A site built from apolar side chains interspersed with glutamines and an acidic residue poses a double problem: a binder has to cover the greasy surface without stranding polar groups away from water. Here such a site lay across helices, loops and a strand of SecB, a protein-export chaperone from Burkholderiales, and the binder was an antibody Fv.

Target sequence: MSDDLTPVFQIQRVYLKDLSLEQPNSPAILTSQEQPSVDIQLGVGMEQVADGVVEVTVTATVTTKLQDKTVFLVEAKQAGIFEIRNLPEDQMGAVVGIACPQIVYPYLRGNVADVIQRAGFPPVHLAEINFQAMYEQQQAAAQ

Starting Fv: VH: EVKLVESGPELKKPGETVKISCKASGFTFTDYTINWVKQAPGKGLKWMGWILAIVGAPTYADDFKGRFAFSLETSASTAYLQINNLKNEDTATYFCARYEIVDFGMEYWGQGTTLTVSS VL: DIVMTQAPATLSVTPGDRVSLSCRASQSVKRFLYWYQQKSHESPRLLLKYVKELVSGIPSRFSGSGSGSDFTLTINSVEPEDVGMYYCQNGGFLSSTFGGGTKLEIK

Here is the predicted structure of the unmutated complex.
């Protein structure tokens, strides 16, 4: 009898789950030649979709301001759907918290840069992220 | 037909940098992980971590978070191990090895690259 | 980190002997236990996956047993070509730990 307990990791889908752009102070703020400040927030979430199937989402929130006025606000959620079976129980968190967001993140970077260009601004290119460190920090905080 | 071919032996001094290559053939490079394993002279095997070939994203074992960097040249199906600020204890043979993302058995290995660090 | 302890450190045998190599983990690794052979001046060779699943091309004289934290590699009838180091490994995404090895010698 062959053992069907071989670990499985498959990318089922990568898709843009949510995208919003707001320019709440246009057109007046667009006449300024001052350079705005940029704030970037990133988050990783997960959701079980079915037995052995999870969705991992990486969210970027990019806010640009002139002093205290928002120039633009972009929020993007890039999701991946993964089939993950028969791997070590104590390793599931790391696979979902590290490998999955690593796979999803390049798509998010592209979508954020693209939508900012469509908004009429130079693209903002999200930096590379150490998802291993991010995961390990989260695990330490939950203790 | 699956092959991992590593670069040749290296002789270095403390403080220098080395970059070891691992060229893959006979499989779809982006479907797998490339793992790095250290073996000091007369010692056992020590897993250093891996790089996810589809996106070039590394994961490091605790003892190798620092001076060690994994990278890829996907167009050449080649993985790299770079060691910065070399120390005498970096003297070892370095192997690359392959498995699927969650299949942790290393069935295919490079021939090893011997690194000697001496003053 | 999980510590993998192998015993004995050295095993001297006669061809044809049945031998057993021990691997003990400091905590349960369940079925994620792998065995490797490394001959002198060679790369490691994967012998067994998941405690007991023989890898394609490995002779049937090799077998694995155990569960949880205690594992055994058995060579049913040792051949001269079996000389070398044997390592057990706990496989994991962030932590993959090898044992210290058992040296197999022919008398």
């Amino acid at each position: 009898m062959s053992d069907d307990l071989t670990p499985v990791f498959q990318i089922q889908r990568v898709y843009l789950k949510d995208l919003s752009l707001e320019q709440p102070n246009s057109p007046a703020i667009l006449t300024s030649q001052e350079q705005p400040s940029v704030d970037i927030q990133l988050g990783v979430g997960m959701e079980q979709v079915a037995d052995g199937v999870v969705e991992v989402t990486v969210t970027a929130t990019v806010t640009t301001k002139l002093q205290d006025k928002t120039v633009f606000l972009v929020e993007a959620k890039q999701a991946g759907i993964f089939e993950i079976r028969n791997l070590p129980e104590d390793q599931m968190g790391a696979v979902v918290g590290i490998a999955c967001p690593q796979i999803v993140y390049p798509y998010l970077r592209g979508n954020v840069a693209d939508v900012i260009q469509r908004a009429g601004f130079p693209p903002v290119h999200l930096a590379e992220i150490n998802f291993q460190a991010m995961y390990e920090q989260q695990q330490a905080a939950a203790q | 037909e699956v092959k991992l071919v590593e670069s040749g032996p290296e002789l270095k001094k403390p403080g220098e940098t080395v970059k070891i290559s691992c060229k893959a053939s006979g499989f779809t490079f982006t479907d797998y992980t490339i793992n790095w394993v250290k073996q000091a002279p007369g010692k056992g095997l020590k897993w250093m971590g891996w790089i996810l070939a589809i996106v070039g994203a590394p994961t490091y074992a605790d003892d190798f978070k620092g001076r060690f960097a994994f990278s890829l040249e996907t167009s050449a199906s080649t993985a790299y191990l770079q060691i910065n600020n070399l120390k005498n204890e970096d003297t070892a043979t370095y192997f690359c090895a392959r498995y699927e993302i969650v299949d942790f058995g290393m069935e295919y290995w490079g021939q090893g690259t011997t690194l000697t660090v001496s003053s | 980190d999980i510590v993998m302890t192998q015993a004995p450190a050295t095993l001297s045998v006669t061809p044809g002997d049945r031998v057993s190599l021990s691997c003990r983990a400091s905590q349960s690794v369940k079925r994620f236990l792998y065995w490797y052979q490394q001959k002198s001046h060679e790369s490691p060779r994967l012998l067994l996956k998941y405690v007991k699943e023989l890898v394609s091309g490995i002779p049937s004289r090799f077998s694995g047993s155990g569960s949880g934290s205690d594992f055994t590699l058995t060579i049913n009838s040792v051949e001269p070509e079996d000389v070398g180091m044997y390592y057990c490994q706990n496989g994991g995404f962030l932590s993959s730990t090898f044992g210290g090895g058992t040296k197999l010698e022919i008398k």

All structures and binding outcomes here were predicted by computer, and none was measured. Binder residues carry H: or L: for the heavy or light chain, target residues have no prefix, and numbering runs sequentially along each chain.

In the starting model, H:V102 lay against P7, V8, F9 and L87, while L:F93 covered A94, V95, I98 and A99. Each step mutated the best design so far, called the reference, and was judged against it.

In step 1, the predicted effect of H:T59->I on affinity was beneficial. The threonine in CDR-H2 had rested against Q132, and isoleucine kept that contact while also reaching I98. A larger, wholly apolar side chain probably suited this hydrophobic neighbour better. The mutation was carried forward.

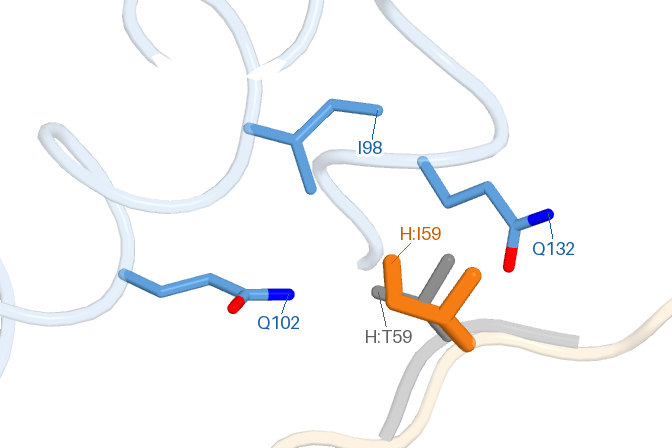
H:T59->I, with the old side chain in gray, the new one in orange, and target residues I98, Q102 and Q132 in blue. Throughout, dashed lines are the polar contacts of just the one model drawn; some don't hold up in repeat predictions, and the text doesn't count them.

With that design as the baseline, L:E53->Q in step 2 kept modelled affinity about level. The CDR-L2 glutamate had no stable partner, and glutamine only grazed D3. New contacts of H:V102 with V95 and H:F104 with L87 brought no evident benefit, and the reference stood.

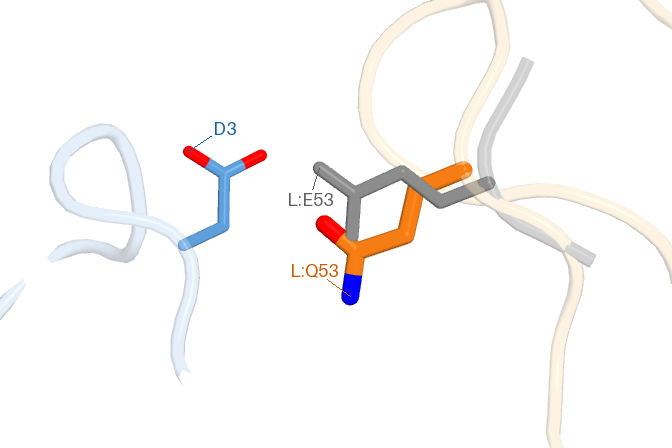
L:E53->Q, shown with target residue D3.

In step 3, H:P58->D was predicted to weaken binding and was discarded. Proline and aspartate alike only brushed Q102 and Q132, but nearby H:V55 lost its packing against Q102. Because proline restricts the backbone, it may have served to hold CDR-H2 in shape.

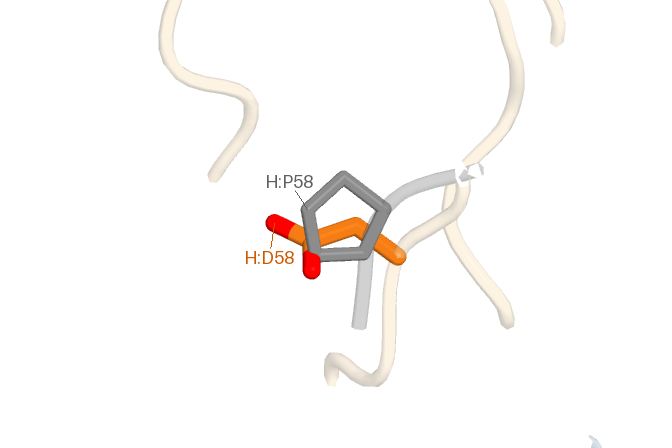
H:P58->D, with no target residue near enough to be drawn.

Step 4 introduced H:Y99->S, and the computed effect on affinity was favorable. Neither side chain at this CDR-H3 position made lasting contact with the target. Elsewhere, H:L52 shifted from I103 to A99, H:V102 gained V95, and H:F104 left Q91. Removing the bulky ring may have let the loops settle differently, although the contacts gave no clear cause. This design became the reference.

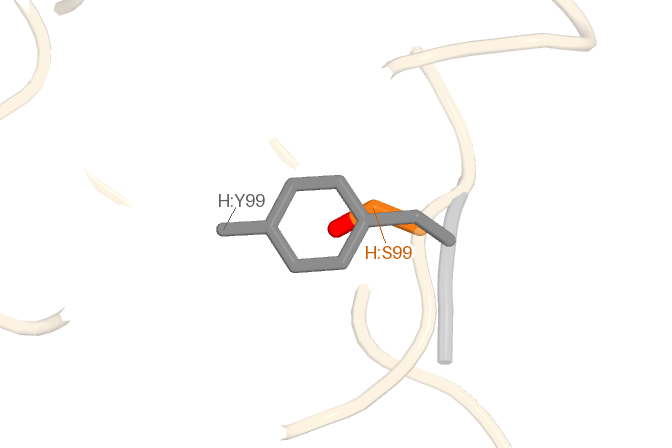
H:Y99->S, with no target residue within drawing range.

Relative to the new reference, H:P58->R with L:R31->K in step 5 sharply lowered predicted affinity. Where proline had skimmed Q132, arginine formed a salt bridge with E128 and a backbone hydrogen bond to Q102. In CDR-L1, however, L:R31 had bonded to the backbone of both L5 and N86, whereas lysine reached only L5. Packing also rearranged, with H:I54 leaving I103 and H:V55 leaving Q102. The loss of either the rigid proline or the forked guanidinium group could have been responsible, and neither mutation was kept.

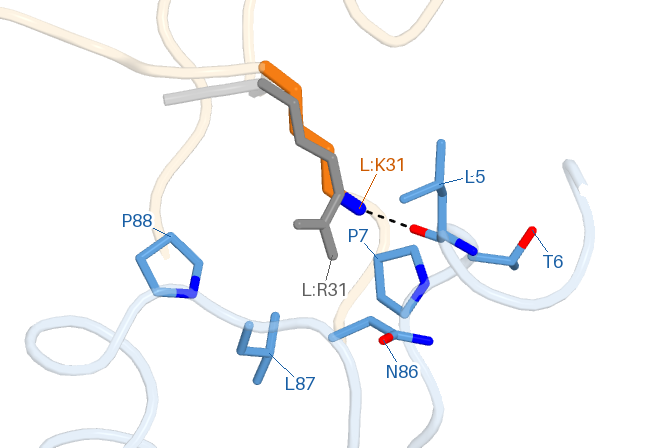
L:R31->K among target residues L5, T6, P7, N86, L87 and P88.

For L:L94->N in step 6, the prediction was weaker binding. This CDR-L3 leucine had packed against A94, I98, Q132 and Y135, while asparagine made only glancing contact with those residues and E136. In this setting, a polar amide seemed a poor replacement for leucine's hydrocarbon surface. The reference was retained.

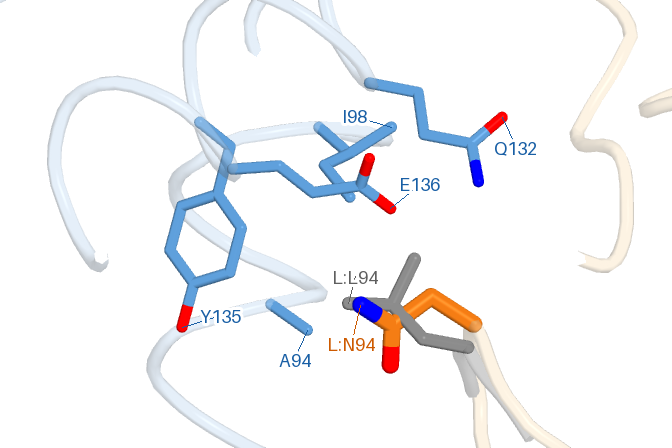
L:L94->N with target residues A94, I98, Q132, Y135 and E136.

Step 7 paired L:K30->P with L:Y50->H, with no appreciable effect on affinity expected. Proline in CDR-L1 lay against P88 as lysine had, suggesting that this contact did not need a charge. In CDR-L2, histidine gave up most of the tyrosine's contact with P7, but H:D103 gained packing there and may have compensated. Neither mutation was adopted.

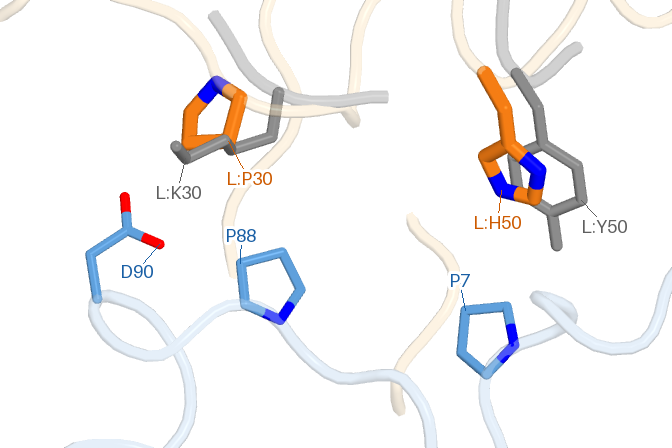
L:K30->P and L:Y50->H with target residues P7, P88 and D90.

Against the same reference, H:L52->G with L:L94->N in step 8 raised modelled affinity. Glycine in CDR-H2 gave up the leucine's contact with A99, and H:V55 moved from I103 onto A99. L:N94 kept only I98 among its predecessor's packing partners, but now donated a hydrogen bond to E136. Since the asparagine alone had been unfavorable in step 6, the glycine apparently made the difference, perhaps by making room for the Fv to seat differently. Both mutations entered the reference.

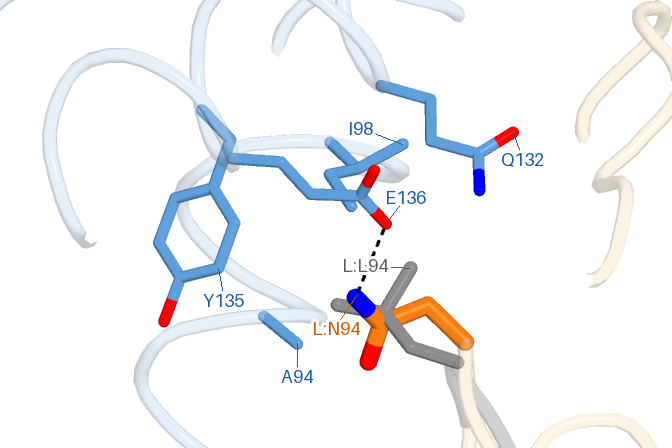
L:L94->N, drawn beside A94, I98, Q132, Y135 and E136 of the target.

In step 9, L:G91->R was predicted to weaken binding greatly and was dropped. The CDR-L3 glycine had lightly touched the target's Q91, whereas arginine found no steady partner. In the heavy chain, H:A57 lost its packing against Q102, and H:V55 gained a backbone hydrogen bond to it. These small shifts hardly explained the size of the loss, but a long, charged side chain may have disturbed a loop suited to glycine.

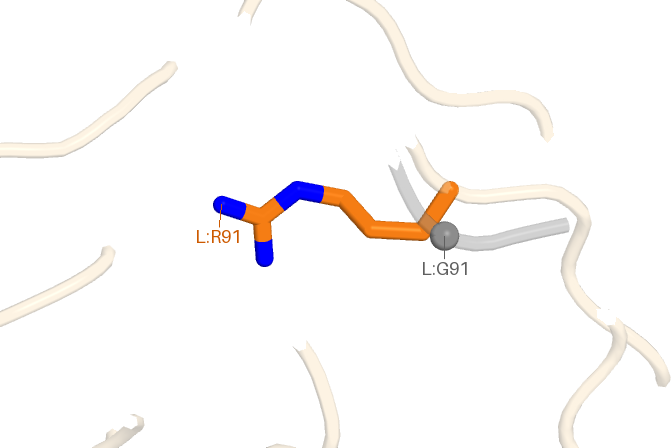
L:G91->R, with no target residue close enough to appear.

Step 10 returned to L:E53->Q, and its expected effect on affinity was negligible. Glutamate had marginal contact with M1, and glutamine had no persistent contact at all. As in step 2, the charge at this peripheral position seemed unimportant, and the reference did not change.

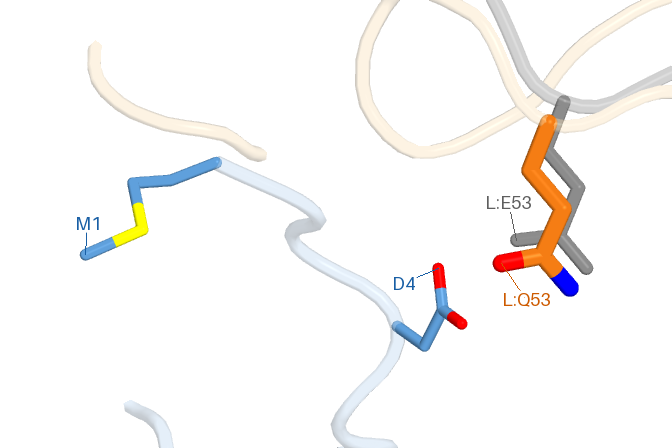
L:E53->Q with target residues M1 and D4.

Compared with the reference, H:F104->Q in step 11 lowered computed affinity. The CDR-H3 phenylalanine had leaned on Q91, but glutamine failed to engage the target. The light chain suffered too, as L:K30 left P88, L:F32 left P7, and L:N94 lost its hydrogen bond to E136. The ring may therefore have braced the neighbouring loops as well as covering Q91. Phenylalanine stayed.

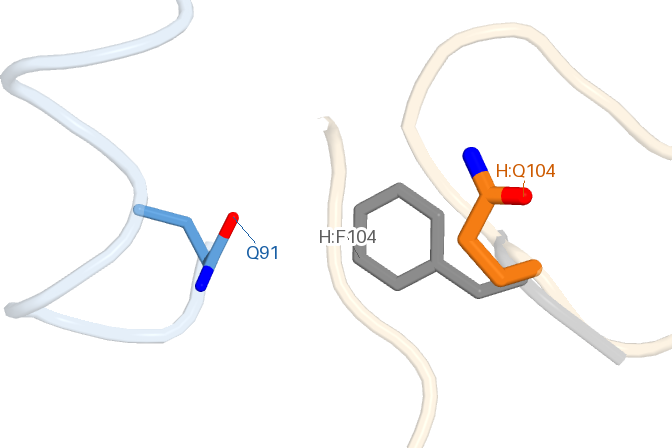
H:F104->Q beside target residue Q91.

In step 12, the framework mutation L:K49->M was predicted to leave binding essentially unchanged. Lysine had made no regular contact, while methionine packed against M1 and L:Y50 lost P7. The gain and loss may have cancelled, or a contact with the probably mobile N-terminus was worth little. The mutation was not kept.

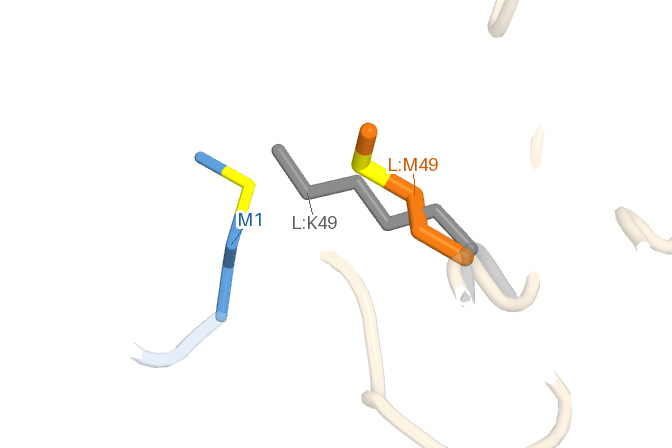
L:K49->M beside target residue M1.

Step 13 combined H:V102->I with L:F93->W, and the predicted effect on affinity was strongly detrimental. Both larger residues kept their predecessors' partners: P7, V8, F9 and L87 for isoleucine, and A94, V95, I98 and A99 for tryptophan, along with the backbone hydrogen bond to Q91. Around them, H:F104 gained P88, but L:K30 lost P88, L:F32 lost P7, and L:N94 lost I98. Extra bulk at snug positions may have pushed the neighbours away, although neither mutation could be blamed alone. Both were discarded.

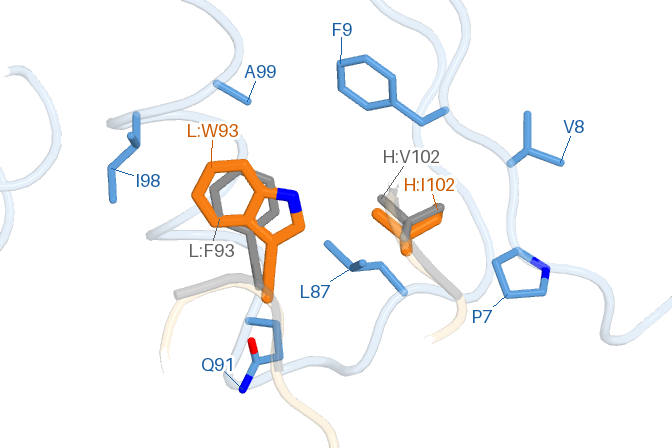
H:V102->I and L:F93->W with target residues P7, V8, F9, L87, Q91, I98 and A99.

With the reference as the baseline, the reversion L:N94->L in step 14 held modelled affinity about steady. Leucine traded the hydrogen bond to E136 for renewed packing against A94, Q132 and Y135, while keeping I98. With H:G52 present, the two arrangements seemed equivalent, which supported crediting the glycine for step 8. Asparagine remained in the reference.

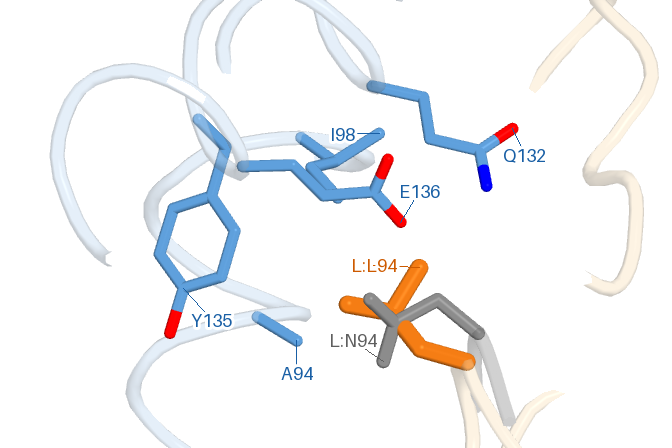
L:N94->L with target residues A94, I98, Q132, Y135 and E136.

In step 15, L:F32->L with L:F93->R was predicted to weaken binding severely, and the pair was rejected. L:F32 had covered P7, L87 and P88, and L:F93 the apolar patch from A94 to A99. The mutant could not be placed reliably on the target, so its contacts were unknown. Burying a charge on that patch would probably be costly, but the missing CDR-L1 ring may also have contributed.

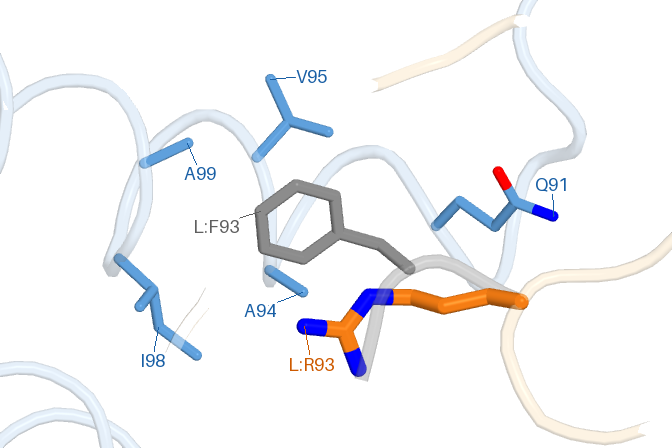
L:F93->R with target residues Q91, A94, V95, I98 and A99.

The best design overall was the one from step 8, carrying H:L52->G, H:T59->I, H:Y99->S and L:L94->N. It was predicted to bind far better than the starting Fv, and its interface was modelled with confidence.

Final Fv: VH: EVKLVESGPELKKPGETVKISCKASGFTFTDYTINWVKQAPGKGLKWMGWIGAIVGAPIYADDFKGRFAFSLETSASTAYLQINNLKNEDTATYFCARSEIVDFGMEYWGQGTTLTVSS VL: DIVMTQAPATLSVTPGDRVSLSCRASQSVKRFLYWYQQKSHESPRLLLKYVKELVSGIPSRFSGSGSGSDFTLTINSVEPEDVGMYYCQNGGFNSSTFGGGTKLEIK

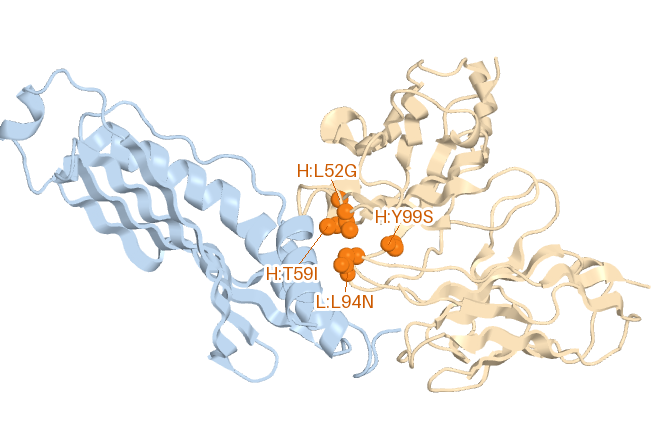
The whole final complex, with the target in pale blue, the binder in pale orange, and side chains that differ from the start as orange spheres.

For this target, the predictions favored closely fitted apolar side chains on two patches. H:I101, H:V102 and L:F32 covered the surface formed by P7 to F9, L87 and P88, while L:F93 and H:V55 covered the helical face from A94 to Q102. Beside these, phenylalanine was preferred to glutamine at H:104, and isoleucine to threonine at H:59. Polar contacts completed the modelled interface, joining L:R31 to the backbone of L5 and N86, H:Y60 to Q132, and H:K65 to E136.

The predictions also favored small residues at H:52 and H:99, glycine at L:91 and proline at H:58. Position L:94 accepted either leucine or asparagine once H:52 was glycine, and the changes tried at L:30, L:49, L:50 and L:53 made little difference. The designs to avoid were those that enlarged H:V102 and L:F93 together, replaced the rings of both L:F32 and L:F93, or put a charged residue at H:58 or L:91.